The hard part of this site is its mixture. Greasy patches small enough for a single side chain lie among charges of both signs, and strand edges and loops offer backbone that only a well-placed partner can use. A binder has to bury hydrophobic surface here without stranding a charge or setting like against like. The target is a peptidase M10 metallopeptidase domain-containing protein from Rhizobiaceae, and the binder is an antibody Fv. The structures are models, and the verdict on whether each replacement helps, hurts or does nothing to binding is likewise computed, not measured.

Target sequence: MLTATKNTLKGLSKWMARSTAFCALAATLFSAAAASAYKLEDWNWKYQANPIEARFVICEQDAPSGAASVIKQAAAKWSYSKLKFSFEANNCPQERPLNYVEFVPLNVTGLTTAPNELGTHNTKRCLIQFNKSKPWYAGTGMPGGNQNDLFSVALHEFGHCIGLLDIDDKGAVMNGKLDVGKVLRDLASDDLAGRNAIYGMP

Starting Fv, VH and then VL: VH: QVQLVQSGAEVKKPGSSVKVSCKASGGDFLYTSISWVRQAPGQGLEWMGRILVIFGDLNYAQKFQGRVTITADKSTSTAYMELSSLRSEDTAVYYCARRPLRRSSHYSYFPYWGQGTLVTVSS VL: DIQMTQSPSSVSASVGDRVTITCRASQGISKYLAWYQQTPGKAPKLLIYAADKLQSGVPSRFSGSGSGTDFTLTISSLQPEDFATYYCQQLNEKPHTFGPGTKVDIK

Backbone model:
């Protein structure tokens, strides 16, 4: 009786020891959650509504053909149960709308300006600007070796709109650098963790 | 290096207006918030209002609503504060203060201040 | 409007003393609080932002703490150049009200 129980426990212990070691590794990985790379801005949209609905206008002046479609697809990558993007008719009004995308002269590839509304935790405005002098690829295929992938840069800049800062993590969309000819069109687990830290789990 | 240089001291009569300038150098004027703060003699600091330069968005303290006008001239990198219907209690040093907007990465605060402009309102 | 109070209104201290200044908001302001130093005839100088973050170039003897309604500025060892008036400012809502100031005088 004791010997049969011991042999049964050995077989189960061997499986459980392998599962326990794998579980311990998994538990160790979960306990390292504080080592996430994402960085949060102190203001964002979370205090406005639930779900948040961010309405944008895209000015296509000086934009590459197909730009609006690519930009809308990039924004949609961030959308989930607590955060939605919508887009009004594409136009270029004399005064910038609250949430706006445009192509202008810049010293950088893309730039997001999302000031806090002083006296709130809210970002009431998000301005995304793309450098009109860059050789943009505005599609969903592969950019040429000297082209900037508009999808990837837009995806990064919308991350700034929602309250994420640049980081140094080559696999994450919020990484501060993306070379010509490269793409980062899918949110990494770190990017999603940052979004969810602000707006909540799905 | 960011610097804010304000216009010189002014003596004004009650009922008149004053327009104080604040010229910015260094940094990127378009991507900044300019606030105006005053200090009456022997008193504390009083926030008056601000402009977000790239947007033209304005906020005024209720106390000054209707008397204060804040503007910015992007071509000269200069902000202005005009206070109308002056009273003796408007005698103060008027400061401009600047906060960058380029990246929404930091908390609200004002690291750059002008030297101040004394406005004296007397008959 | 959010009312800001400071305590004490003035303090007499000697070089080397630890000085503690408190600031209270009439409603919660999270960590949206800054501390400024002002010497006579000069513009305010930012010391602390976001309640507890030290501005670049400010000596480490200055520290801030607090959240919500109660905040503290501490000077761990007072230096001759620290005799000034100290203001807190809330930036949670407009108008961005200042506290009345705390004057730190030589004893």
């Amino acid at each position: 009786m004791l010997t049969a129980t011991k042999n049964t426990l050995k077989g189960l212990s061997k499986w459980m020891a392998r599962s326990t070691a794998f579980c311990a590794l998994a538990a160790t990985l979960f306990s390292a959650a504080a080592a996430s790379a994402y960085k949060l801005e102190d203001w964002n949209w979370k205090y406005q509504a639930n779900p948040i609905e961010a309405r944008f206008v895209i000015c296509e002046q000086d934009a590459p053909s197909g730009a609006a479609s690519v930009i809308k697809q990039a924004a949609a990558k961030w959308s989930y149960s607590k955060l939605k993007f919508s887009f009004e008719a594409n136009n270029c009004p004399q005064e910038r709308p609250l949430n706006y995308v445009e192509f202008v002269p810049l010293n950088v590839t893309g730039l997001t300006t999302a000031p806090n509304e002083l006296g709130t935790h809210n970002t009431k405005r998000c301005l995304i600007q793309f450098n009109k002098s860059k050789p943009w690829y505005a599609g969903t295929g592969m950019p040429g070796g000297n082209q900037n992938d508009l999808f990837s840069v837009a995806l990064h800049e919308f991350g700034h709109c929602i309250g994420l800062l640049d980081i140094d993590d080559k696999g994450a969309v919020m990484n501060g650098k993306l070379d010509v000819g490269k793409v980062l069109r899918d949110l990494a687990s770190d990017d999603l963790a940052g979004r969810n830290a602000i707006y909540g789990m799905p | 290096q960011v610097q804010l240089v304000q216009s010189g001291a002014e003596v004004k009569k009650p009922g008149s207006s004053v327009k104080v300038s604040c010229k910015a150098s260094g940094g990127d004027f378009l991507y900044t918030s300019i606030s105006w703060v005053r200090q009456a003699p022997g008193q504390g600091l009083e926030w008056m209002g601000r402009i977000l330069v790239i947007f033209g968005d304005l906020n005024y303290a209720q106390k000054f609503q209707g008397r204060v006008t804040i503007t910015a001239d992007k071509s000269t990198s200069t902000a202005y504060m005009e206070l109308s219907s002056l009273r003796s209690e408007d005698t103060a040093v008027y400061y401009c203060a600047r906060r960058p907007l380029r990246r929404s990465s930091h908390y609200s605060y004002f690291p750059y201040w002008g030297q101040g402009t004394l406005v004296t309102v007397s008959s | 409007d959010i009312q800001m109070t400071q305590s004490p209104s003035s303090v007499s201290a000697s070089v080397g003393d630890r000085v503690t200044i408190t600031c209270r908001a009439s409603q919660g302001i999270s960590k949206y609080l800054a501390w400024y130093q002002q010497t006579p005839g000069k513009a305010p100088k930012l010391l602390i932002y976001a309640a507890d973050k030290l501005q670049s170039g400010v000596p480490s003897r200055f520290s801030g703490s607090g959240s919500g309604t109660d905040f503290t500025l501490t000077i761990s060892s007072l230096q001759p150049e620290d005799f000034a008036t100290y203001y807190c400012q809330q930036l949670n809502e407009k108008p961005h009200t200042f506290g009345p100031g705390t004057k730190v005088d030589i004893k």

Residues are numbered sequentially along each chain, not by an antibody scheme. On the target, the greasy spots include L111, P115, L118 and L127. The basic residues are R96, K124 and R125, and the acidic ones E41, D42, E117 and D166. In the starting model, VH lays its second CDR over P115, R125 and L127, while VL covers D42 and the loop from L118 to H121.

### VH F55E/VL Y32M

This variant replaces an aromatic residue in CDR-H2 and another in CDR-L1. Together, F55E/Y32M is expected to weaken the complex with the target severely, so the starting design remains the current lead. F55 packs against target T113, P115, R125 and L127; Y32 packs on D42 and H121 and hydrogen-bonds to H121 and the backbone of D42. The variant's modelled pose is too uncertain to show what replaces these contacts. A likely factor is that glutamate puts a charge where a greasy ring was buried, though the two replacements cannot be separated.

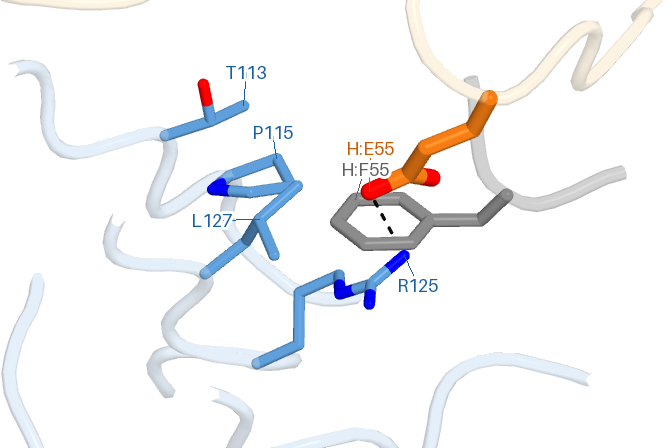
Close-up of VH F55E, with the old side chain gray, the new one orange and target residues T113, P115, R125 and L127 blue. These views use one predicted model apiece and draw its polar contacts as dashes; the discussion ignores those that don't recur across predictions.

### VH S105L/Y107F/S108N with VL H96Y

Three replacements fall in CDR-H3 and one in CDR-L3. The set is predicted to make the Fv bind the target no differently, and the current lead stands. F107 loses the packing that Y107 had on target D42, while N108 gains packing on W43. On VL, H96 packs on L118, but Y96 only grazes E117. The modest losses and gains may simply offset one another.

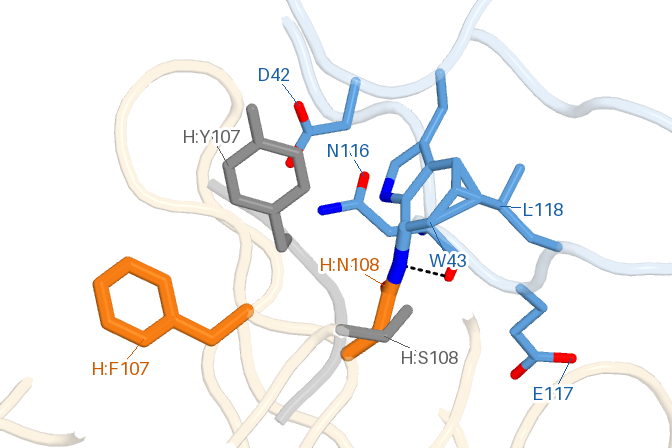
Close-up of VH S108N and Y107F near target residues D42, W43, N116, E117 and L118.

### VH Y31H/Y109K

One replacement is in CDR-H1, the other in CDR-H3. When Y31H/Y109K is applied, contact with the target should strengthen clearly, and both replacements carry forward into a new current lead. H31 keeps the packing on target L111 and the hydrogen bond to Q129, giving up only the packing on Q129. Residue 109 has no steady contact before or after. The visible gains are at VH R103, which now packs on A114, pairs backbone to backbone with T112 and hydrogen-bonds to the backbone of C161. Perhaps the smaller histidine ring leaves CDR-H3 room to settle, but Y109K could also contribute.

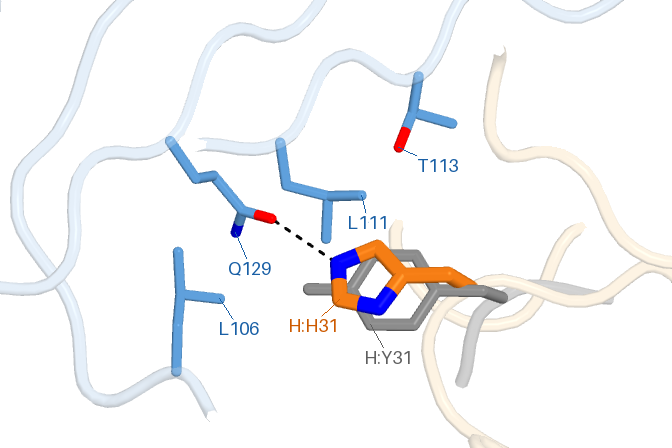
Close-up of VH Y31H with target residues L106, L111, T113 and Q129.

### VH R99Q/VL Y49K

Here a CDR-H3 arginine becomes neutral and a VL framework tyrosine becomes basic. What R99Q/Y49K does, basically, is leave predicted binding as it was; neither replacement is kept. Neither position steadily touches the target in either form. The modelled pose does shift: VH D57 reaches K124, N59 packs on L118, and the backbone of R103 hydrogen-bonds to H160. Those additions bring no predicted benefit, and the contacts do not say why.

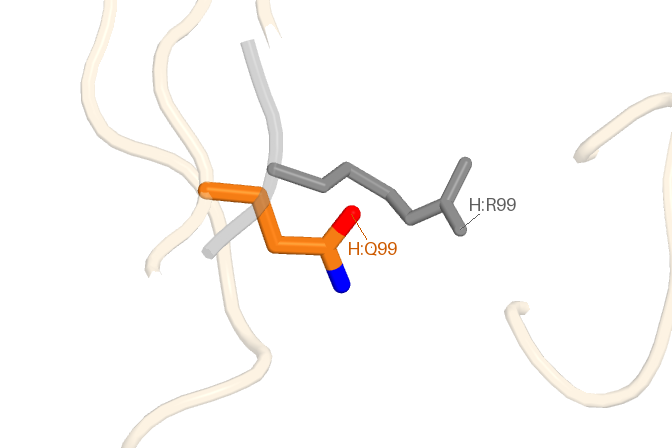
Close-up of VH R99Q, where no target residue is close enough to be drawn.

### VH I54L/S105A

The first replacement swaps one aliphatic residue for another in CDR-H2; the second trims a serine in CDR-H3. I54L/S105A is expected to weaken the complex with the target, and the current lead is retained. I54 packs on target R96 and L127 and makes a backbone hydrogen bond to R96. L54 keeps only the packing on R96. At 105, a backbone hydrogen bond and packing on D166 dwindle to a slight touch. New contacts from D57 to K124 and N59 to L118 evidently do not compensate. Leucine is as greasy as isoleucine, so the difference in shape may matter.

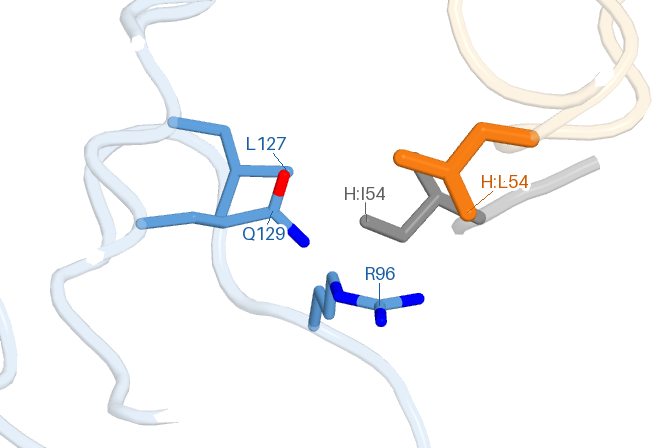
Close-up of VH I54L with target residues R96, L127 and Q129.

### VH I54K/R103W

A lysine enters CDR-H2 and a tryptophan replaces an arginine in CDR-H3. The pair is predicted to make the Fv bind the target far worse, and neither replacement is adopted. In the current lead, R103 packs on target E41, A114, H160 and L165, and its side chain hydrogen-bonds to the backbone of W43, H160 and C161. The new pose is not reliable enough to compare contacts. One plausible problem is K54, which would bring a positive charge towards R96.

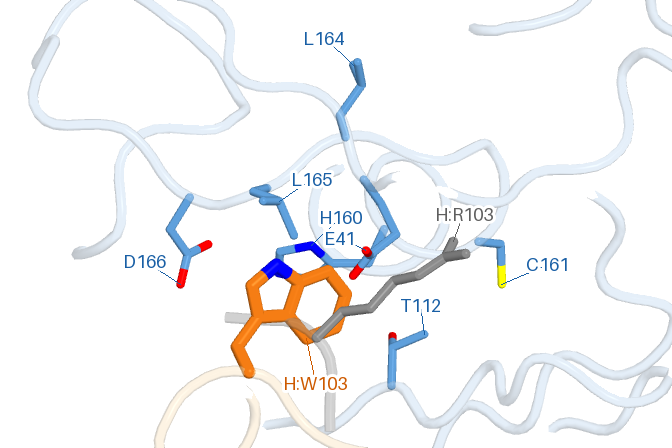
VH R103W laid onto the earlier design's pose, near target residues E41, T112, H160, C161, L164, L165 and D166.

### VH I54Q/D57W/L101T/R103F

Two positions in CDR-H2 and two in CDR-H3 change at once. With all four applied, contact with the target should weaken drastically; the current lead is untouched. Besides the I54 and R103 contacts, the set alters D57, which forms a salt bridge with target R125 but sits near the like charge of E117, and L101, which packs on T113 and P115. No trustworthy pose emerges for the variant. Loss of the arginine's charge and hydrogen-bonding capacity at 103 is one likely contributor among several.

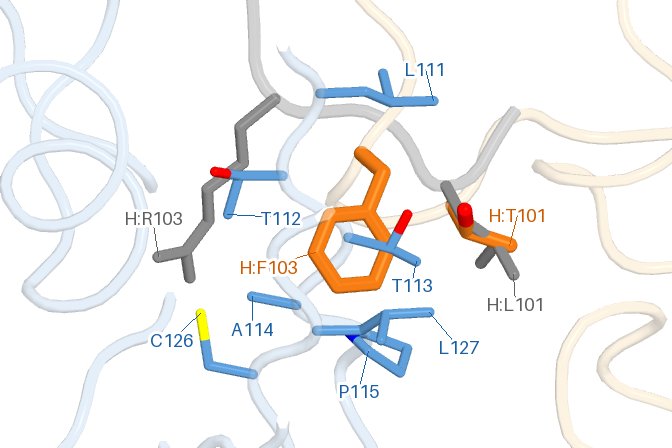
VH R103F and L101T laid onto the earlier design's pose, near target residues L111, T112, T113, A114, P115, C126 and L127.

### VH Y107R/VL N92S

CDR-H3 gains a positive charge, and CDR-L3 exchanges one small polar residue for another. What Y107R/N92S does, basically, is leave predicted binding unchanged, so the current lead continues without it. Y107 packs on target E41 and W43. R107 instead packs on D42 and L165, forms a salt bridge with D42 and hydrogen-bonds to the backbone of L40. S92 makes much the same slight contacts as N92. The richer set of contacts at 107 does not explain the flat result.

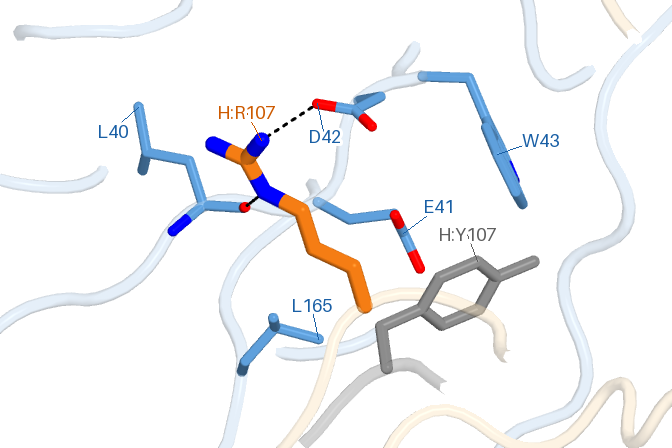
Close-up of VH Y107R with target residues L40, E41, D42, W43 and L165.

### VH F55R/D57Q with VL Y32N/K94Y

Two replacements lie in CDR-H2, one in CDR-L1 and one in CDR-L3. The combination is expected to weaken the complex with the target severely, and nothing from it is kept. It disturbs the F55 packing, the D57 salt bridge with target R125 and the Y32 contacts with D42 and H121, as well as a light touch by K94 on E117 and L118. The modelled pose is again uncertain. F55R probably hurts by placing a positive charge beside R125, but its share cannot be isolated.

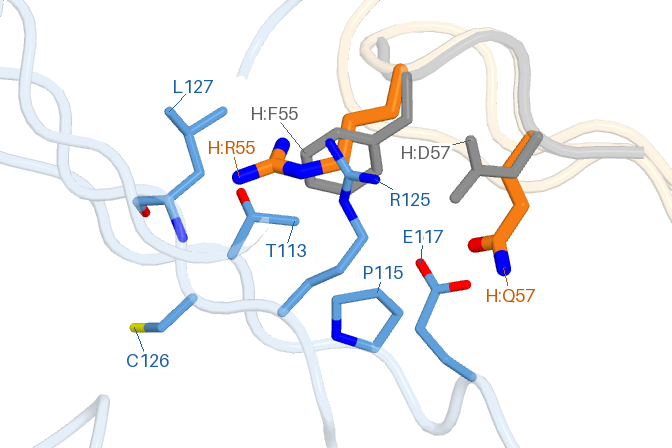
VH F55R and D57Q laid onto the earlier design's pose, near target residues T113, P115, E117, R125, C126 and L127.

### VH I54H/L101F/R103I/S104H

This variant changes one residue in CDR-H2 and three in CDR-H3. It is predicted to bind the target far worse, leaving the current lead in place. S104 joins the affected positions here; in the current lead it pairs backbone to backbone with target D166. No dependable pose is available to show which contacts survive. Isoleucine at 103 cannot supply the charge or side-chain hydrogen bonds of arginine, a probable but unisolated cause.

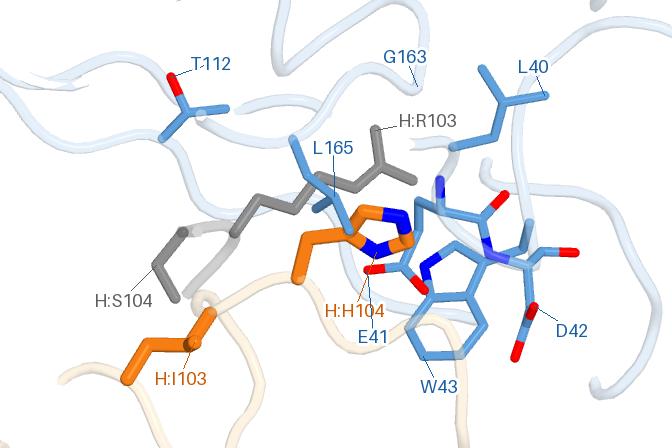
VH R103I and S104H laid onto the earlier design's pose, near target residues L40, E41, D42, W43, T112, G163 and L165.

### VH I54L/K109R

I54L returns, now with a conservative basic swap in CDR-H3. When I54L/K109R is applied, contact with the target should weaken greatly, and the current lead holds. L54 only brushes target R96, L127 and Q129, losing the firm packing and backbone hydrogen bond of I54. Residue 109 has no steady contact in either form, which points towards I54L without proving it. Again, D57 reaches K124 and N59 packs on L118 without rescuing the prediction.

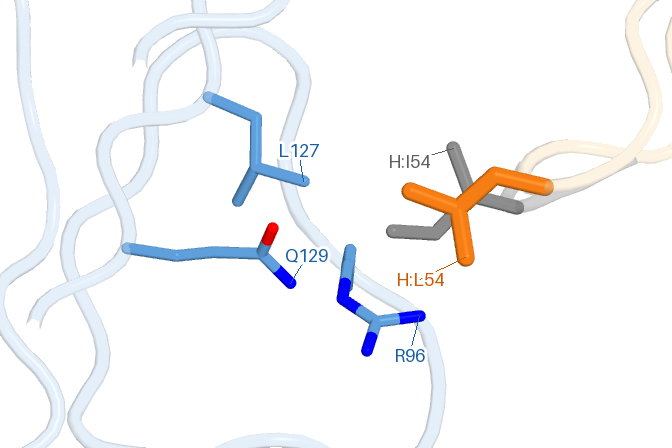
Close-up of VH I54L in this second pairing, with target residues R96, L127 and Q129.

### VH L52T/L101F/K109H with VL Y32L

The replacements span CDR-H2, CDR-H3 and CDR-L1. What the set does, basically, is sharply reduce predicted binding; the current lead keeps its original residues. T52 loses the packing of L52 on target P115, perhaps because threonine is smaller and more polar. F101 still packs on T113 and P115. L32 still packs on D42 and H121 but lacks the hydrogen bond to the backbone of D42. The pose shifts, and R103 loses its bonds to T112 and C161.

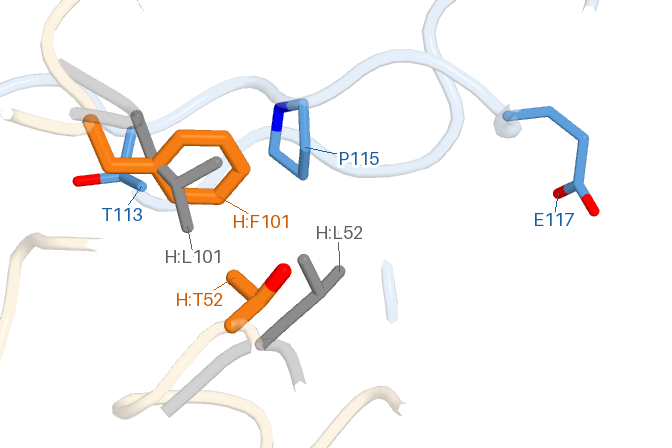
Close-up of VH L101F and L52T with target residues T113, P115 and E117.

### VH S104G/S105I

Two neighbouring serines in CDR-H3 become glycine and isoleucine. S104G/S105I is expected to weaken the complex with the target, and the serines stay in the current lead. Both S104 and S105 make backbone hydrogen bonds to target D166, and S105 also packs there. G104 now only skims L165, and I105 only skims E41. Since glycine and isoleucine still have backbone groups able to bond, the loop itself has probably moved.

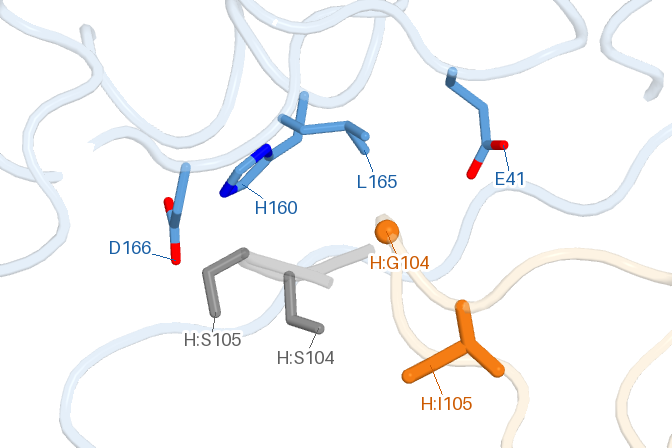
Close-up of VH S104G and S105I with target residues E41, H160, L165 and D166.

### VH L101F/Y107W

Both replacements enlarge side chains in CDR-H3. Together they are predicted to make the Fv bind the target far worse, and neither is carried forward. F101 retains the packing on target T113 and P115, but W107 loses the contacts of Y107 with E41 and W43. The backbone pairings of R103 with T112 and S104 with D166 also vanish. The added bulk may displace the loop, though which replacement is responsible remains open.

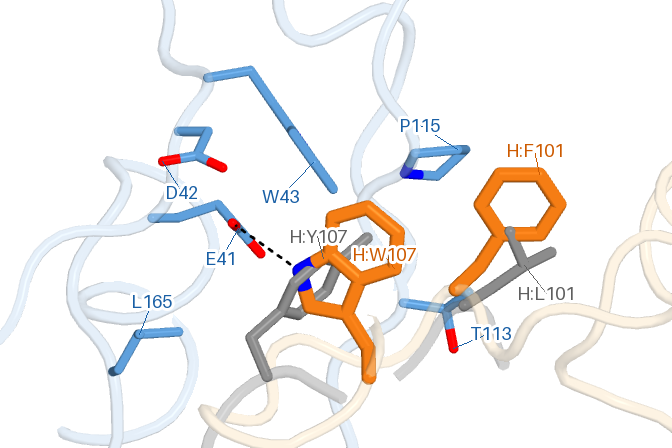
Close-up of VH L101F and Y107W with target residues E41, D42, W43, T113, P115 and L165.

### VH L52I/D57E with VL L91D/H96F

Two conservative swaps in CDR-H2 accompany two replacements in CDR-L3. With all four applied, contact with the target should clearly strengthen, and all four enter the new current lead. I52 keeps the packing on target P115. E57 trades the salt bridge with R125 for one with K124, and the earlier clash of like charges with E117 is no longer seen. F96 packs on L118, joined by VH W47, R50 and N59, while D91 has no steady contact. R103 loses its bond to the backbone of W43. Better charge pairing at 57 may help, but the four effects are not separated.

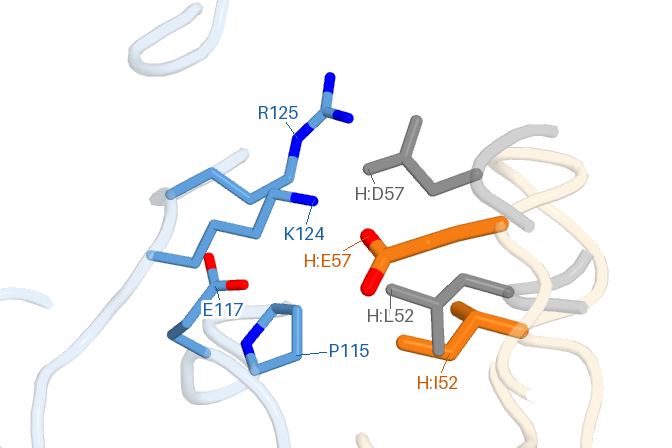
Close-up of VH D57E and L52I with target residues P115, E117, K124 and R125.

### VH H31Y/H106P

H31Y restores the starting residue in CDR-H1, and H106P places a proline in CDR-H3. H31Y/H106P is expected to weaken the complex with the target severely, so H31 and H106 remain. Y31 regains packing on target Q129 while keeping L111 and the hydrogen bond to Q129. P106 packs on L165, which H106 only grazes. These contacts look fuller, not poorer, and do not explain the predicted loss.

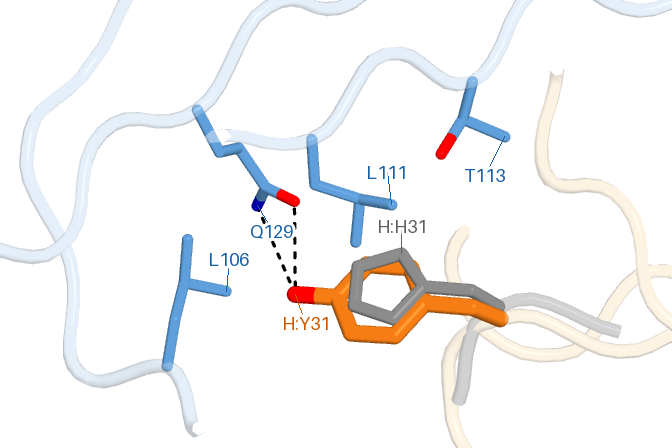
Close-up of VH H31Y with target residues L106, L111, T113 and Q129.

### VH F55M/L101G

One replacement removes an aromatic ring in CDR-H2; the other removes a whole side chain in CDR-H3. The pair is predicted to make the Fv bind the target far worse, and the current lead survives intact. F55 packs on target T113, P115, R125 and L127, and L101 lightly touches T112, T113 and A114. No reliable pose shows what remains. Methionine is greasy but not aromatic, so the ring itself may matter at 55, although L101G confounds the reading.

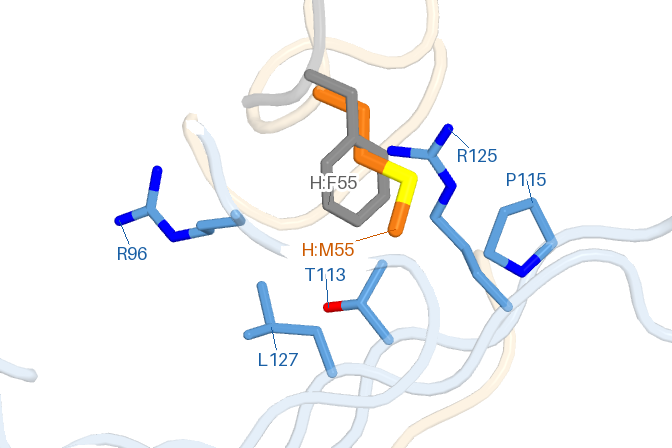
Close-up of VH F55M with target residues R96, T113, P115, R125 and L127.

### The final design

The best design overall is the lead formed by VH Y31H, L52I, D57E and Y109K with VL L91D and H96F. It is predicted to bind far better than the start, with moderate confidence in its modelled interface.

Final Fv, VH and then VL: VH: QVQLVQSGAEVKKPGSSVKVSCKASGGDFLHTSISWVRQAPGQGLEWMGRIIVIFGELNYAQKFQGRVTITADKSTSTAYMELSSLRSEDTAVYYCARRPLRRSSHYSKFPYWGQGTLVTVSS VL: DIQMTQSPSSVSASVGDRVTITCRASQGISKYLAWYQQTPGKAPKLLIYAADKLQSGVPSRFSGSGSGTDFTLTISSLQPEDFATYYCQQDNEKPFTFGPGTKVDIK

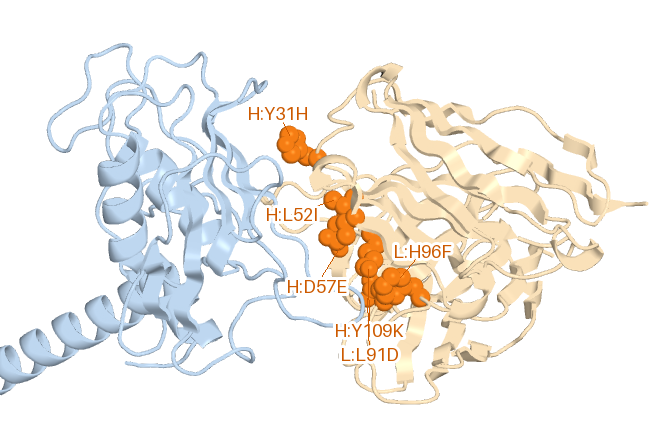
The whole final complex, with the target pale blue, the binder pale orange and the side chains that differ from the start shown as orange spheres.

### What this target wants from a binder

The predictions favor a VH-centred interface. F55 should stay aromatic over target T113, P115, R125 and L127: glutamate, arginine and methionine all appear in strongly losing variants. I54 should stay isoleucine against R96 and L127. Leucine, lysine, glutamine and histidine all accompany losses, and the pairing of I54L with a non-contacting neighbour is the most telling. Position 52 favors an aliphatic residue on P115, and 57 an acid that can reach K124.

In CDR-H3, R103 combines a salt bridge to E41 with hydrogen bonds to the target backbone. Tryptophan, phenylalanine and isoleucine all fare badly there, but always alongside a change at I54, so the case for arginine is strong chemically and less certain from the variants. L101 is best left alone, as is S104, whose backbone pairs with D166. Position 107 tolerates phenylalanine or arginine, while tryptophan appears only in a losing pair.

H31 suits L111 and Q129, though its benefit is never isolated. On VL, Y32 offers both a ring and a hydrogen bond to the backbone of D42, and no replacement tried there does well. F96 gives L118 a greasy aromatic partner. The predictions advise against charge in the F55 pocket, extra positive charge near R96 or R125, and several simultaneous changes in CDR-H3. They also caution that a longer list of contacts does not guarantee stronger predicted binding.